# Substitutions in an antibody Fv directed at a Bacteroidota endonuclease

The Fv covered a surface of a Bacteroidota endonuclease formed by a helix, neighbouring strands and several loops, where hydrophobic patches lay among charged side chains. All structures and binding effects described here came from computation rather than measurement.

Target sequence: MKYYVYVLKSTMIEKHYVGFSTNVPRRLREHNAGKNRSTKPYRPYEILFIEAFDNKEGALSREKFLKSGQGREYIKKASWRNPPEADRLNTSPPMAGRI

Starting Fv: VH: EVQLLESGGGLVQPGGSLRLSCAASGFTFSARIMSWVRQAPGKGLEWVSSIYTSFDFIYYADSVKGRFTISRDNSKNTLYLQMNSLRAEDTAVYYCARPNAYYKGSLNPLDVWGQGTTVTVSS VL: QAVLTQPASLSASPGASASLTCTLRSGDSDIPYWMYWYQQKPGSPPQYLLRYLNDSHKQQGSGVPSRFSGSKDASANAGILLISGLQSEDEADYYCMIWDFLIIVFGGGTKLTVL

Backbone model:
Amino acid sequence: MKYYVYVLKSTMIEKHYVGFSTNVPRRLREHNAGKNRSTKPYRPYEILFIEAFDNKEGALSREKFLKSGQGREYIKKASWRNPPEADRLNTSPPMAGRI
Amino acid sequence: EVQLLESGGGLVQPGGSLRLSCAASGFTFSARIMSWVRQAPGKGLEWVSSIYTSFDFIYYADSVKGRFTISRDNSKNTLYLQMNSLRAEDTAVYYCARPNAYYKGSLNPLDVWGQGTTVTVSS
Amino acid sequence: QAVLTQPASLSASPGASASLTCTLRSGDSDIPYWMYWYQQKPGSPPQYLLRYLNDSHKQQGSGVPSRFSGSKDASANAGILLISGLQSEDEADYYCMIWDFLIIVFGGGTKLTVL
Repeated sequence: MKYYVYVLKSTMIEKHYVGFSTNVPRRLREHNAGKNRSTKPYRPYEILFIEAFDNKEGALSREKFLKSGQGREYIKKASWRNPPEADRLNTSPPMAGRI
Repeated sequence: EVQLLESGGGLVQPGGSLRLSCAASGFTFSARIMSWVRQAPGKGLEWVSSIYTSFDFIYYADSVKGRFTISRDNSKNTLYLQMNSLRAEDTAVYYCARPNAYYKGSLNPLDVWGQGTTVTVSS
Repeated sequence: QAVLTQPASLSASPGASASLTCTLRSGDSDIPYWMYWYQQKPGSPPQYLLRYLNDSHKQQGSGVPSRFSGSKDASANAGILLISGLQSEDEADYYCMIWDFLIIVFGGGTKLTVL
């Protein structure tokens, strides 16, 4: 059985939610149905990323990290939906003026 | 420049099999959700399948479940669709498509589409 | 599973406005949703136009003229694509789309004729 730590992002504002589940699609449905007080005002949410674990202890430890201040900084940097300039992984500056 | 190019379409008999490929370039392929969307002659768009960056998250339209398999090879920047037990109603142009991945809270439009590859299932 | 319904065709005169509707029916109708719109011309893949959640949260696709806009009719549970100042080049098929959780649902499409 796999355990998932998942990060949701509001499609309305810059806000994230970190959770743990064995069934991420169900949890996303619950959040967008308004069943969670902290996410309800900023619906709909989408999945930003998911991390899979083979054991529960690893997943809970990772969830705790992602909810910390350091975890928030990690989330800001980690995106599976990169801007066009990020598709050039080895460049430091944005591609402004190169187009 | 961002490009998607489908290939592998053709004429096949009912019950046959075909494998479509979608070659991607100009973006970090491994970081993106990829989708197949088809369009039968004179008909509307129909979503077929999506594969997420985590391979545990693969989804199919009910009309193709058990017959089609989506996959990706990140080392080759290529998306695949294995189509088995083909039927006449699978006749369509098949597009691969990439959702927009810009930050600021939205992935969601299919903003890059390939030219499509045509599959014809006919005796 | 959600279903999006569009009228099959619509005609309007050059310079007029066209209002294309897309009605959502789902088993759980209280979930907020982004409505996405695509234009498709013969022989070409679809092109993303815009998306709309509400007046405060909407996005125009790159290079899409401002005469294309989105709205909703909440009483009908419908999204609306409004095309003002119709031009002959706006003659095309138009599709609405939503994400139903992790899957995609398209409407059946509306053929817009400009005559």

Numbering is sequential along each chain. Binder residues are marked VH or VL, and unmarked residues belong to the target. Initially, VL lay against the helix around R29 and the loops bearing M12 and P44, while VH reached Y4, E46 and I50 on the strands. Each candidate was compared with the parent sequence, the best design at that point.

## VH N100 to D

Substituting N to D at position 100 of VH left predicted binding about the same. In CDR-H3, the asparagine had only grazed R81, and the aspartate found no steady partner. The parent sequence was kept.

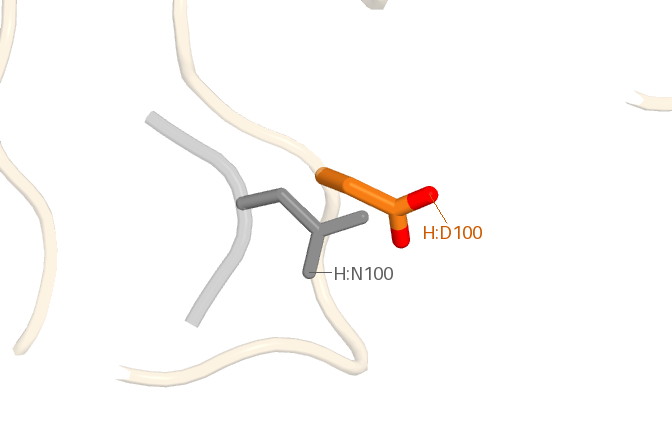
VH N100 to D, with the old side chain gray and the new one orange; target residues, blue elsewhere, were too distant to draw. These views use one predicted model apiece and draw its polar contacts as dashes; only those that persist from model to model count as bonds in the text.

## VH D56 to S, VH Y102 to G, VL H57 to N

Computed binding held level with D to S at position 56 and Y to G at position 102 of VH, plus H to N at position 57 of VL. In CDR-H2, VH S56 gave up a salt bridge to K2 and a hydrogen bond to Y4, with no evident net cost. VL N57 still rested against M12, and VH position 102 remained unengaged.

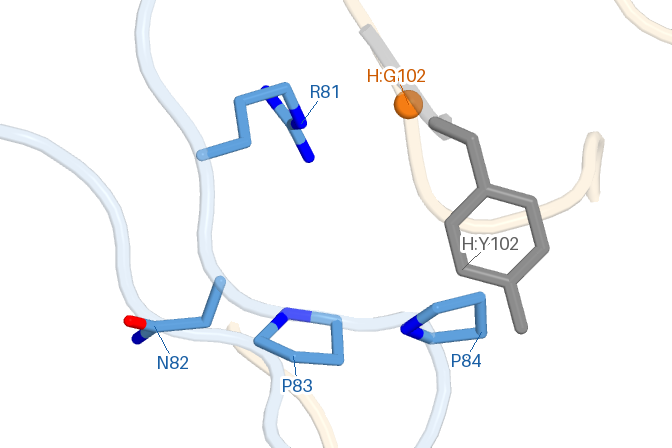
VH Y102 to G beside target residues R81 through P84.

## VH T28 to I, VH Y102 to S, VH Y103 to L

In VH, T to I at position 28, Y to S at position 102 and Y to L at position 103 left predicted affinity essentially unchanged. VH I28 packed against R88, replacing faint contacts with A86 and D87. Neither CDR-H3 tyrosine had held a steady contact, which probably explained their dispensability.

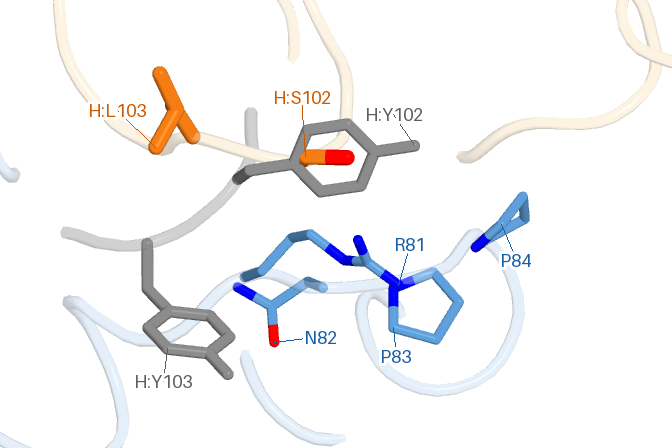
VH Y102 to S and VH Y103 to L near target residues R81 through P84.

## VH K104 to S

Predicted binding was stronger with K to S at position 104 of VH. The CDR-H3 lysine had brushed K9, whereas serine packed against I47 and hydrogen-bonded to its backbone. The pose shifted, bringing VH Y102 onto N82 and VH Y103 onto A78. Removing a long, positive side chain near another lysine plausibly helped the loop settle. This candidate became the parent sequence.

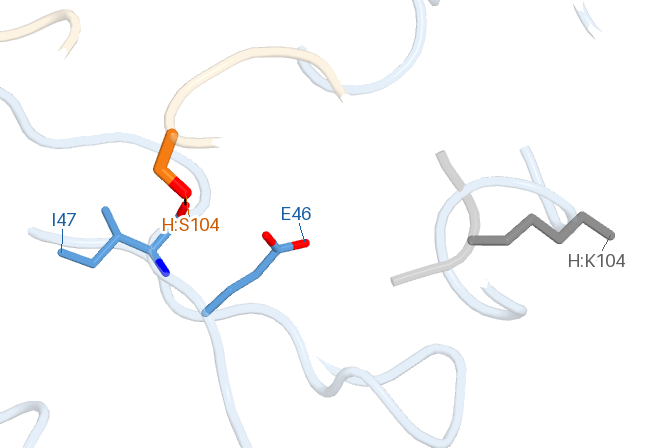
VH K104 to S with target E46 and I47, the old binder overlaid on the new pose.

## VH S106 to T, VL P32 to R

Combining S to T at position 106 of VH with P to R at position 32 of VL sent computed binding sharply down. VL P32, in CDR-L1, had rested on R43 and P44, while VH S106 had skimmed E46 and I47. No reliable pose emerged, so repulsion between the new arginine and R43 remained conjecture.

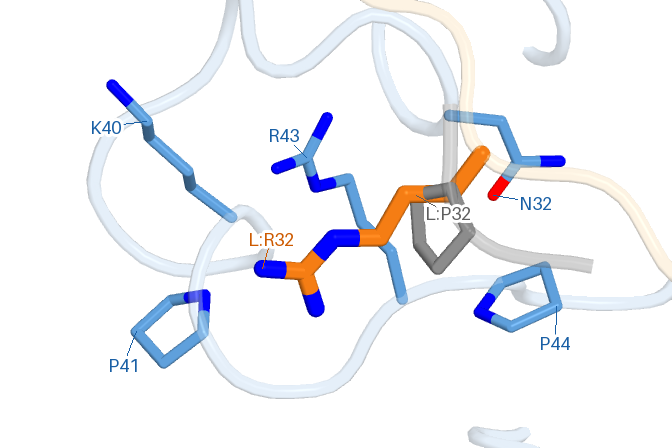
VL P32 to R among target N32, K40, R43 and P44.

## VH Y102 to P, VL F101 to Y

Y to P at position 102 of VH and F to Y at position 101 of VL made little difference to predicted affinity. The proline added S79 and P84 to the existing contacts with N82 and P83. In CDR-L3, tyrosine retained R29 but lost P25 and L28, so gains and losses may have cancelled.

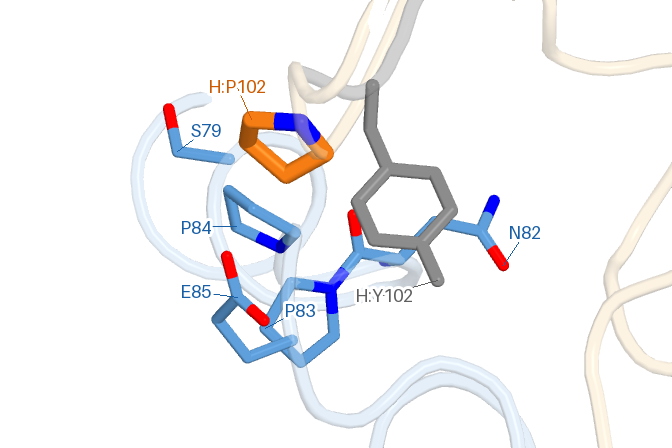
VH Y102 to P with target S79, N82, P83 and P84.

## VH N100 to S, VH S106 to K

With N to S at position 100 and S to K at position 106 of VH, predicted binding was weaker. VH S100 lost a marginal contact with P84, and VH K106 formed a backbone hydrogen bond to E46. Packing on V24, N82 and A78 disappeared, suggesting that the shifted pose cost more than this bond returned.

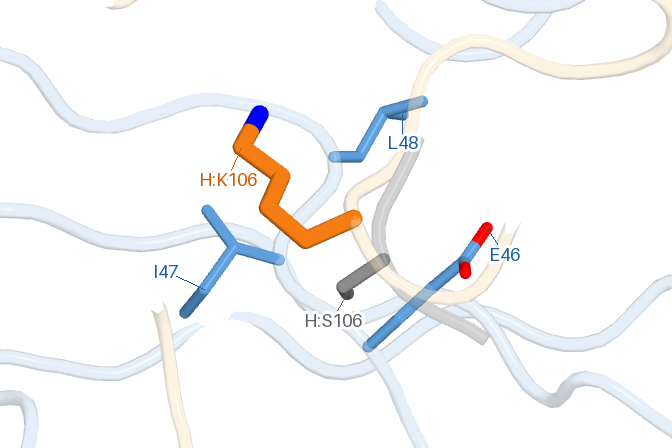
VH S106 to K beside target E46, I47 and L48.

## VH N100 to D, VL L53 to I, VL F101 to D

Predicted affinity increased greatly with N to D at position 100 of VH, together with L to I at position 53 and F to D at position 101 of VL. Where phenylalanine had packed along P25, L28 and R29, VL D101 formed a salt bridge with R29. VL I53 kept P44 and added M12, while VH D100 remained peripheral. Elsewhere, VL D30 paired with R43 and VH S106 hydrogen-bonded to the I47 backbone.

Charge pairing at the helix was a likely contributor, although the combined substitutions prevented firm attribution. All three entered the parent sequence.

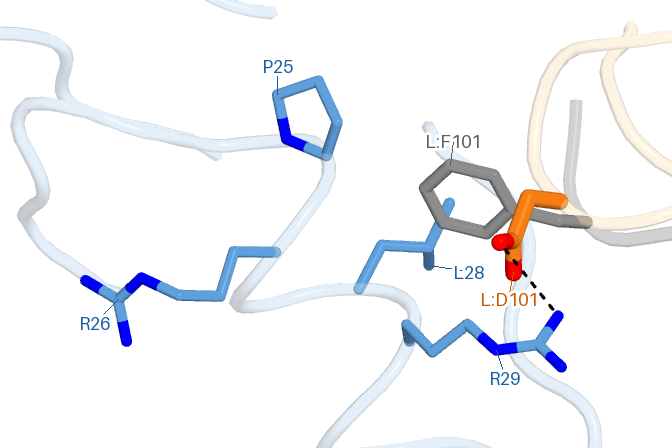
VL F101 to D with target P25, R26, L28 and R29.

## VH R32 to E, VH Y102 to G

R to E at position 32 and Y to G at position 102 of VH made computed binding go up. In CDR-H1, arginine had scarcely reached R88, whereas glutamate formed a salt bridge with R81. Glycine gave up the tyrosine's packing on P84, but the backbones of VH D100 and VH A101 now hydrogen-bonded to R81, and VH Y103 bonded to E46. Removing a positive charge may have eased the approach of R81. Both substitutions were carried forward.

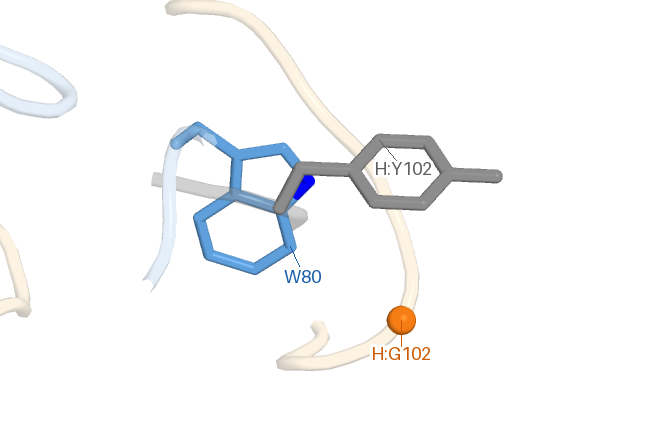
VH Y102 to G near target W80, the old binder overlaid on the new pose.

## VH P99 to Y, VL N54 to V

Predicted binding was far weaker after P to Y at position 99 of VH and N to V at position 54 of VL. The original residues had made only glancing contacts, with R81 and M12 respectively. The candidate could not be placed with confidence, and the contacts left the loss unexplained.

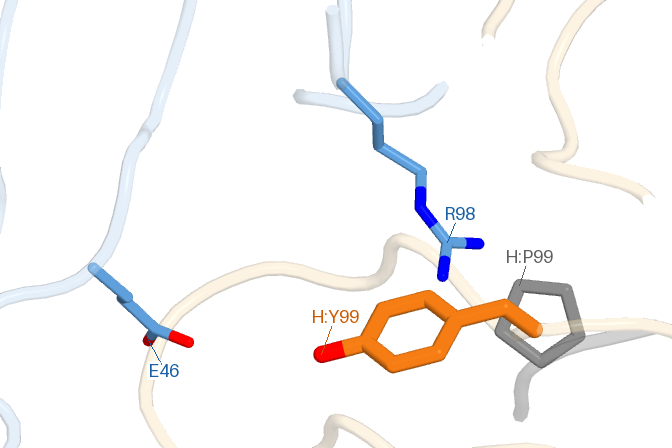
VH P99 to Y with target E46 and R98, the candidate overlaid on the earlier pose.

## VH I33 to A, VH S54 to F, VH G102 to F

Three VH substitutions, I to A at position 33, S to F at position 54 and G to F at position 102, greatly decreased predicted affinity. VH position 33 stayed out of contact, while VH F54 gained I50 and I99 and VH F102 met E46. However, VH D56 lost its bonds to K2 and Y4, and VH D100 its bond to R81. The added bulk may have displaced these polar pairings.

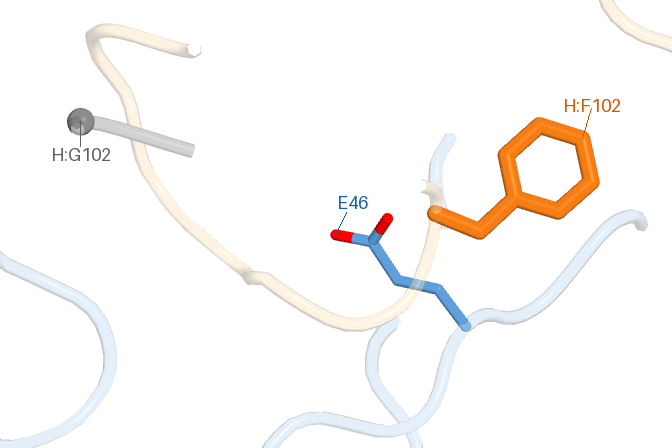
VH G102 to F beside target E46, the old binder overlaid on the new pose.

## VH I33 to V, VH F57 to L, VH G105 to R

Computed binding went down steeply with I to V at position 33, F to L at position 57 and G to R at position 105 of VH. Valine had no steady partner, leucine kept I50 but lost Y4, and arginine grazed L48 and R81. The salt bridge to K2 broke, and VH R98 came close to R81. Poorer packing and charge repulsion could both have contributed.

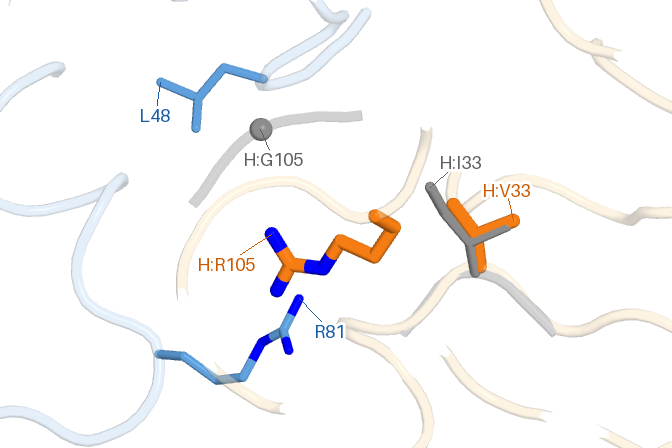
VH G105 to R and VH I33 to V with target L48 and R81, the old binder overlaid on the new pose.

## VH E32 to R, VL H57 to N, VL D101 to F

E to R at position 32 of VH, with H to N at position 57 and D to F at position 101 of VL, gave much weaker predicted binding. These positions lost, respectively, a salt bridge to R81, a hydrogen bond to the M12 backbone and a salt bridge to R29. Because VL N57 had been tolerated in an earlier combination, removal of the acidic residues seemed the likelier cause.

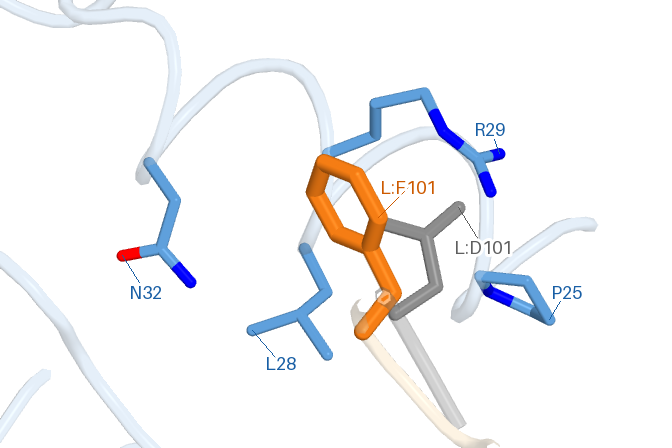
VL D101 to F with target P25, L28, R29 and N32.

## VH F57 to Y, VH G105 to P, VL I31 to E

Predicted affinity decreased sharply with F to Y at position 57 and G to P at position 105 of VH, plus I to E at position 31 of VL. VH F57 had packed against Y4 and I50, and VL I31 against R29, N32 and A33. Added polarity might have disturbed either patch, or proline might have distorted CDR-H3, but no dependable pose was available to distinguish these explanations.

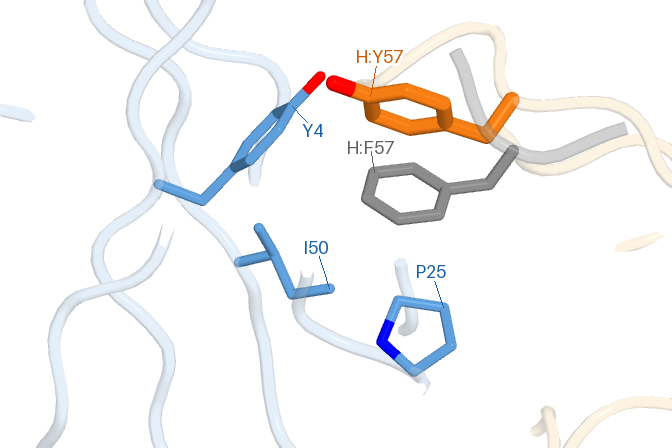
VH F57 to Y with target Y4, P25 and I50, the candidate overlaid on the earlier pose.

## VH N108 to Y, VL D100 to S

After N to Y at position 108 of VH and D to S at position 100 of VL, computed binding went down. The tyrosine gained only a faint contact with E46, while serine removed the salt bridge between VL D100 and R29. This suggested that the second acidic residue of CDR-L3 also mattered, although VH A101 lost its bond to R81 as well.

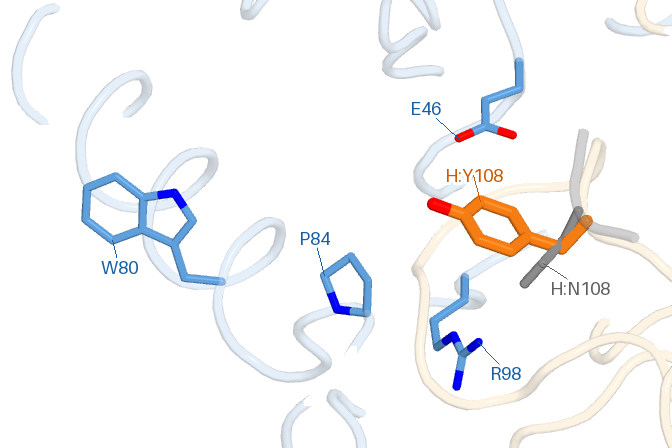
VH N108 to Y among target E46, W80, P84 and R98.

## VH I33 to Y, VH G105 to Y

I to Y at position 33 and G to Y at position 105 of VH made predicted binding far weaker. VH Y33 found no steady partner. VH Y105 packed along I47, L48 and F49, where glycine had only skirted the strand, but bonds to R81 and Y4 were lost as the pose moved. A large residue here probably did not fit the parent arrangement.

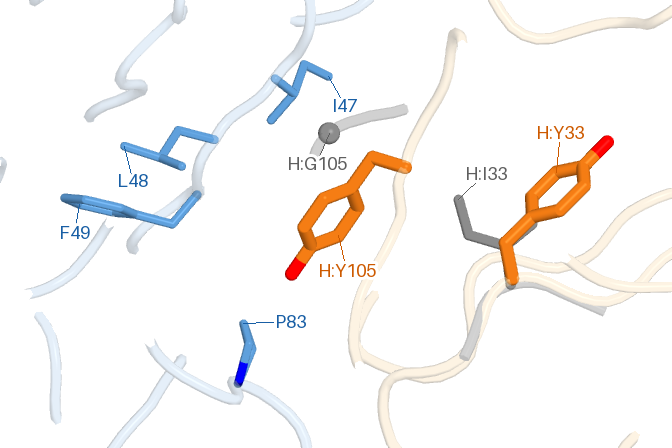
VH G105 to Y and VH I33 to Y with target I47, L48, F49 and P83, the old binder overlaid on the new pose.

## VH G102 to Y

Predicted affinity stayed level with G to Y at position 102 of VH. Both residues merely brushed R81, and VH Y103 lost its E46 contacts without evident penalty. The earlier gain involving this glycine therefore probably owed more to VH position 32.

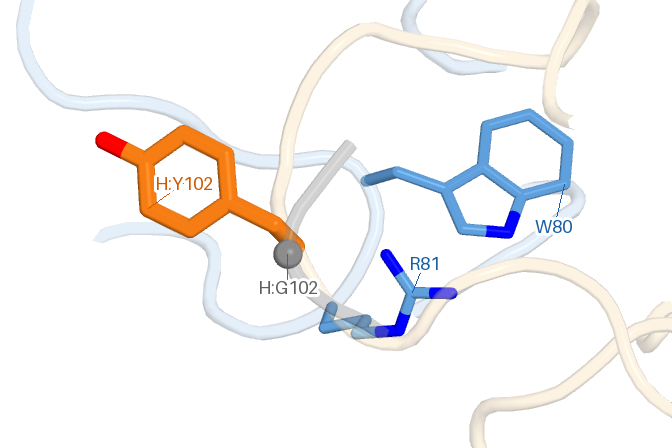
VH G102 to Y beside target W80 and R81.

## VH E32 to M

E to M at position 32 of VH left computed binding about the same. Methionine only grazed N82, and the salt bridge and backbone hydrogen bonds to R81 disappeared, while VL D28 gained a salt bridge to R29. Either that bridge compensated, or avoiding arginine at VH position 32 mattered more than having glutamate. The parent sequence was retained.

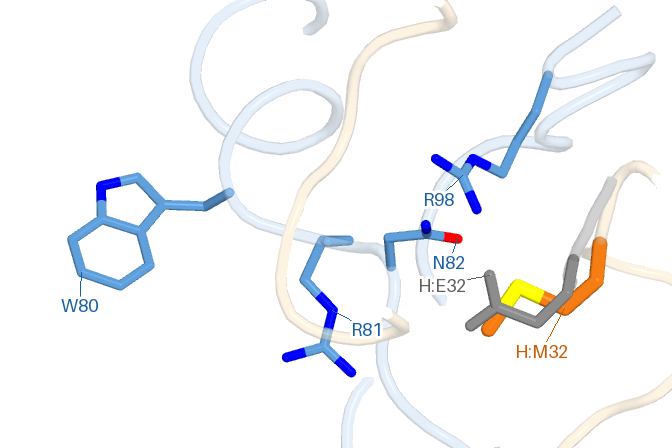
VH E32 to M with target W80, R81, N82 and R98.

## The resulting Fv and the preferences of the target

The best design had far stronger predicted binding than the start. In VH it carried R to E at position 32, N to D at position 100, Y to G at position 102 and K to S at position 104. In VL it carried L to I at position 53 and F to D at position 101.

Resulting Fv: VH: EVQLLESGGGLVQPGGSLRLSCAASGFTFSAEIMSWVRQAPGKGLEWVSSIYTSFDFIYYADSVKGRFTISRDNSKNTLYLQMNSLRAEDTAVYYCARPDAGYSGSLNPLDVWGQGTTVTVSS VL: QAVLTQPASLSASPGASASLTCTLRSGDSDIPYWMYWYQQKPGSPPQYLLRYINDSHKQQGSGVPSRFSGSKDASANAGILLISGLQSEDEADYYCMIWDDLIIVFGGGTKLTVL

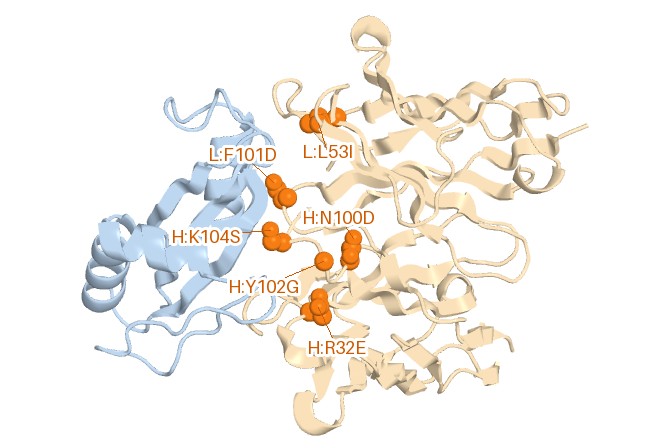
The whole complex, with the target pale blue, the binder pale orange and side chains differing from the start as orange spheres.

The predictions favored acidic side chains at VL positions 100 and 101, facing R29, flanked by hydrophobic packing from VL I31 and VL L102. VL P32, VL W34 and VL I53 covered P44, and VL H57 met M12. On the strands, the favored design placed aromatic VH F57 against Y4 and I50 and acidic VH D56 beside K2, although serine had been tolerated at the latter position. Small residues at VH positions 104 to 106 appeared to suit the approach to E46 and I47, where VH S106 and VH L107 made backbone hydrogen bonds. Near R81, VH position 32 accepted glutamate or methionine, and VH position 102 tolerated several side chains.

The predictions disfavored positive residues at VH positions 32 and 104 to 106 and at VL position 32, along with replacement of VH G105 and loss of the CDR-L3 aspartates. Of these, only the effect at VH position 104 was isolated by a single substitution. Bulky residues that added local packing were also disfavored when the surrounding hydrogen bonds and salt bridges were lost.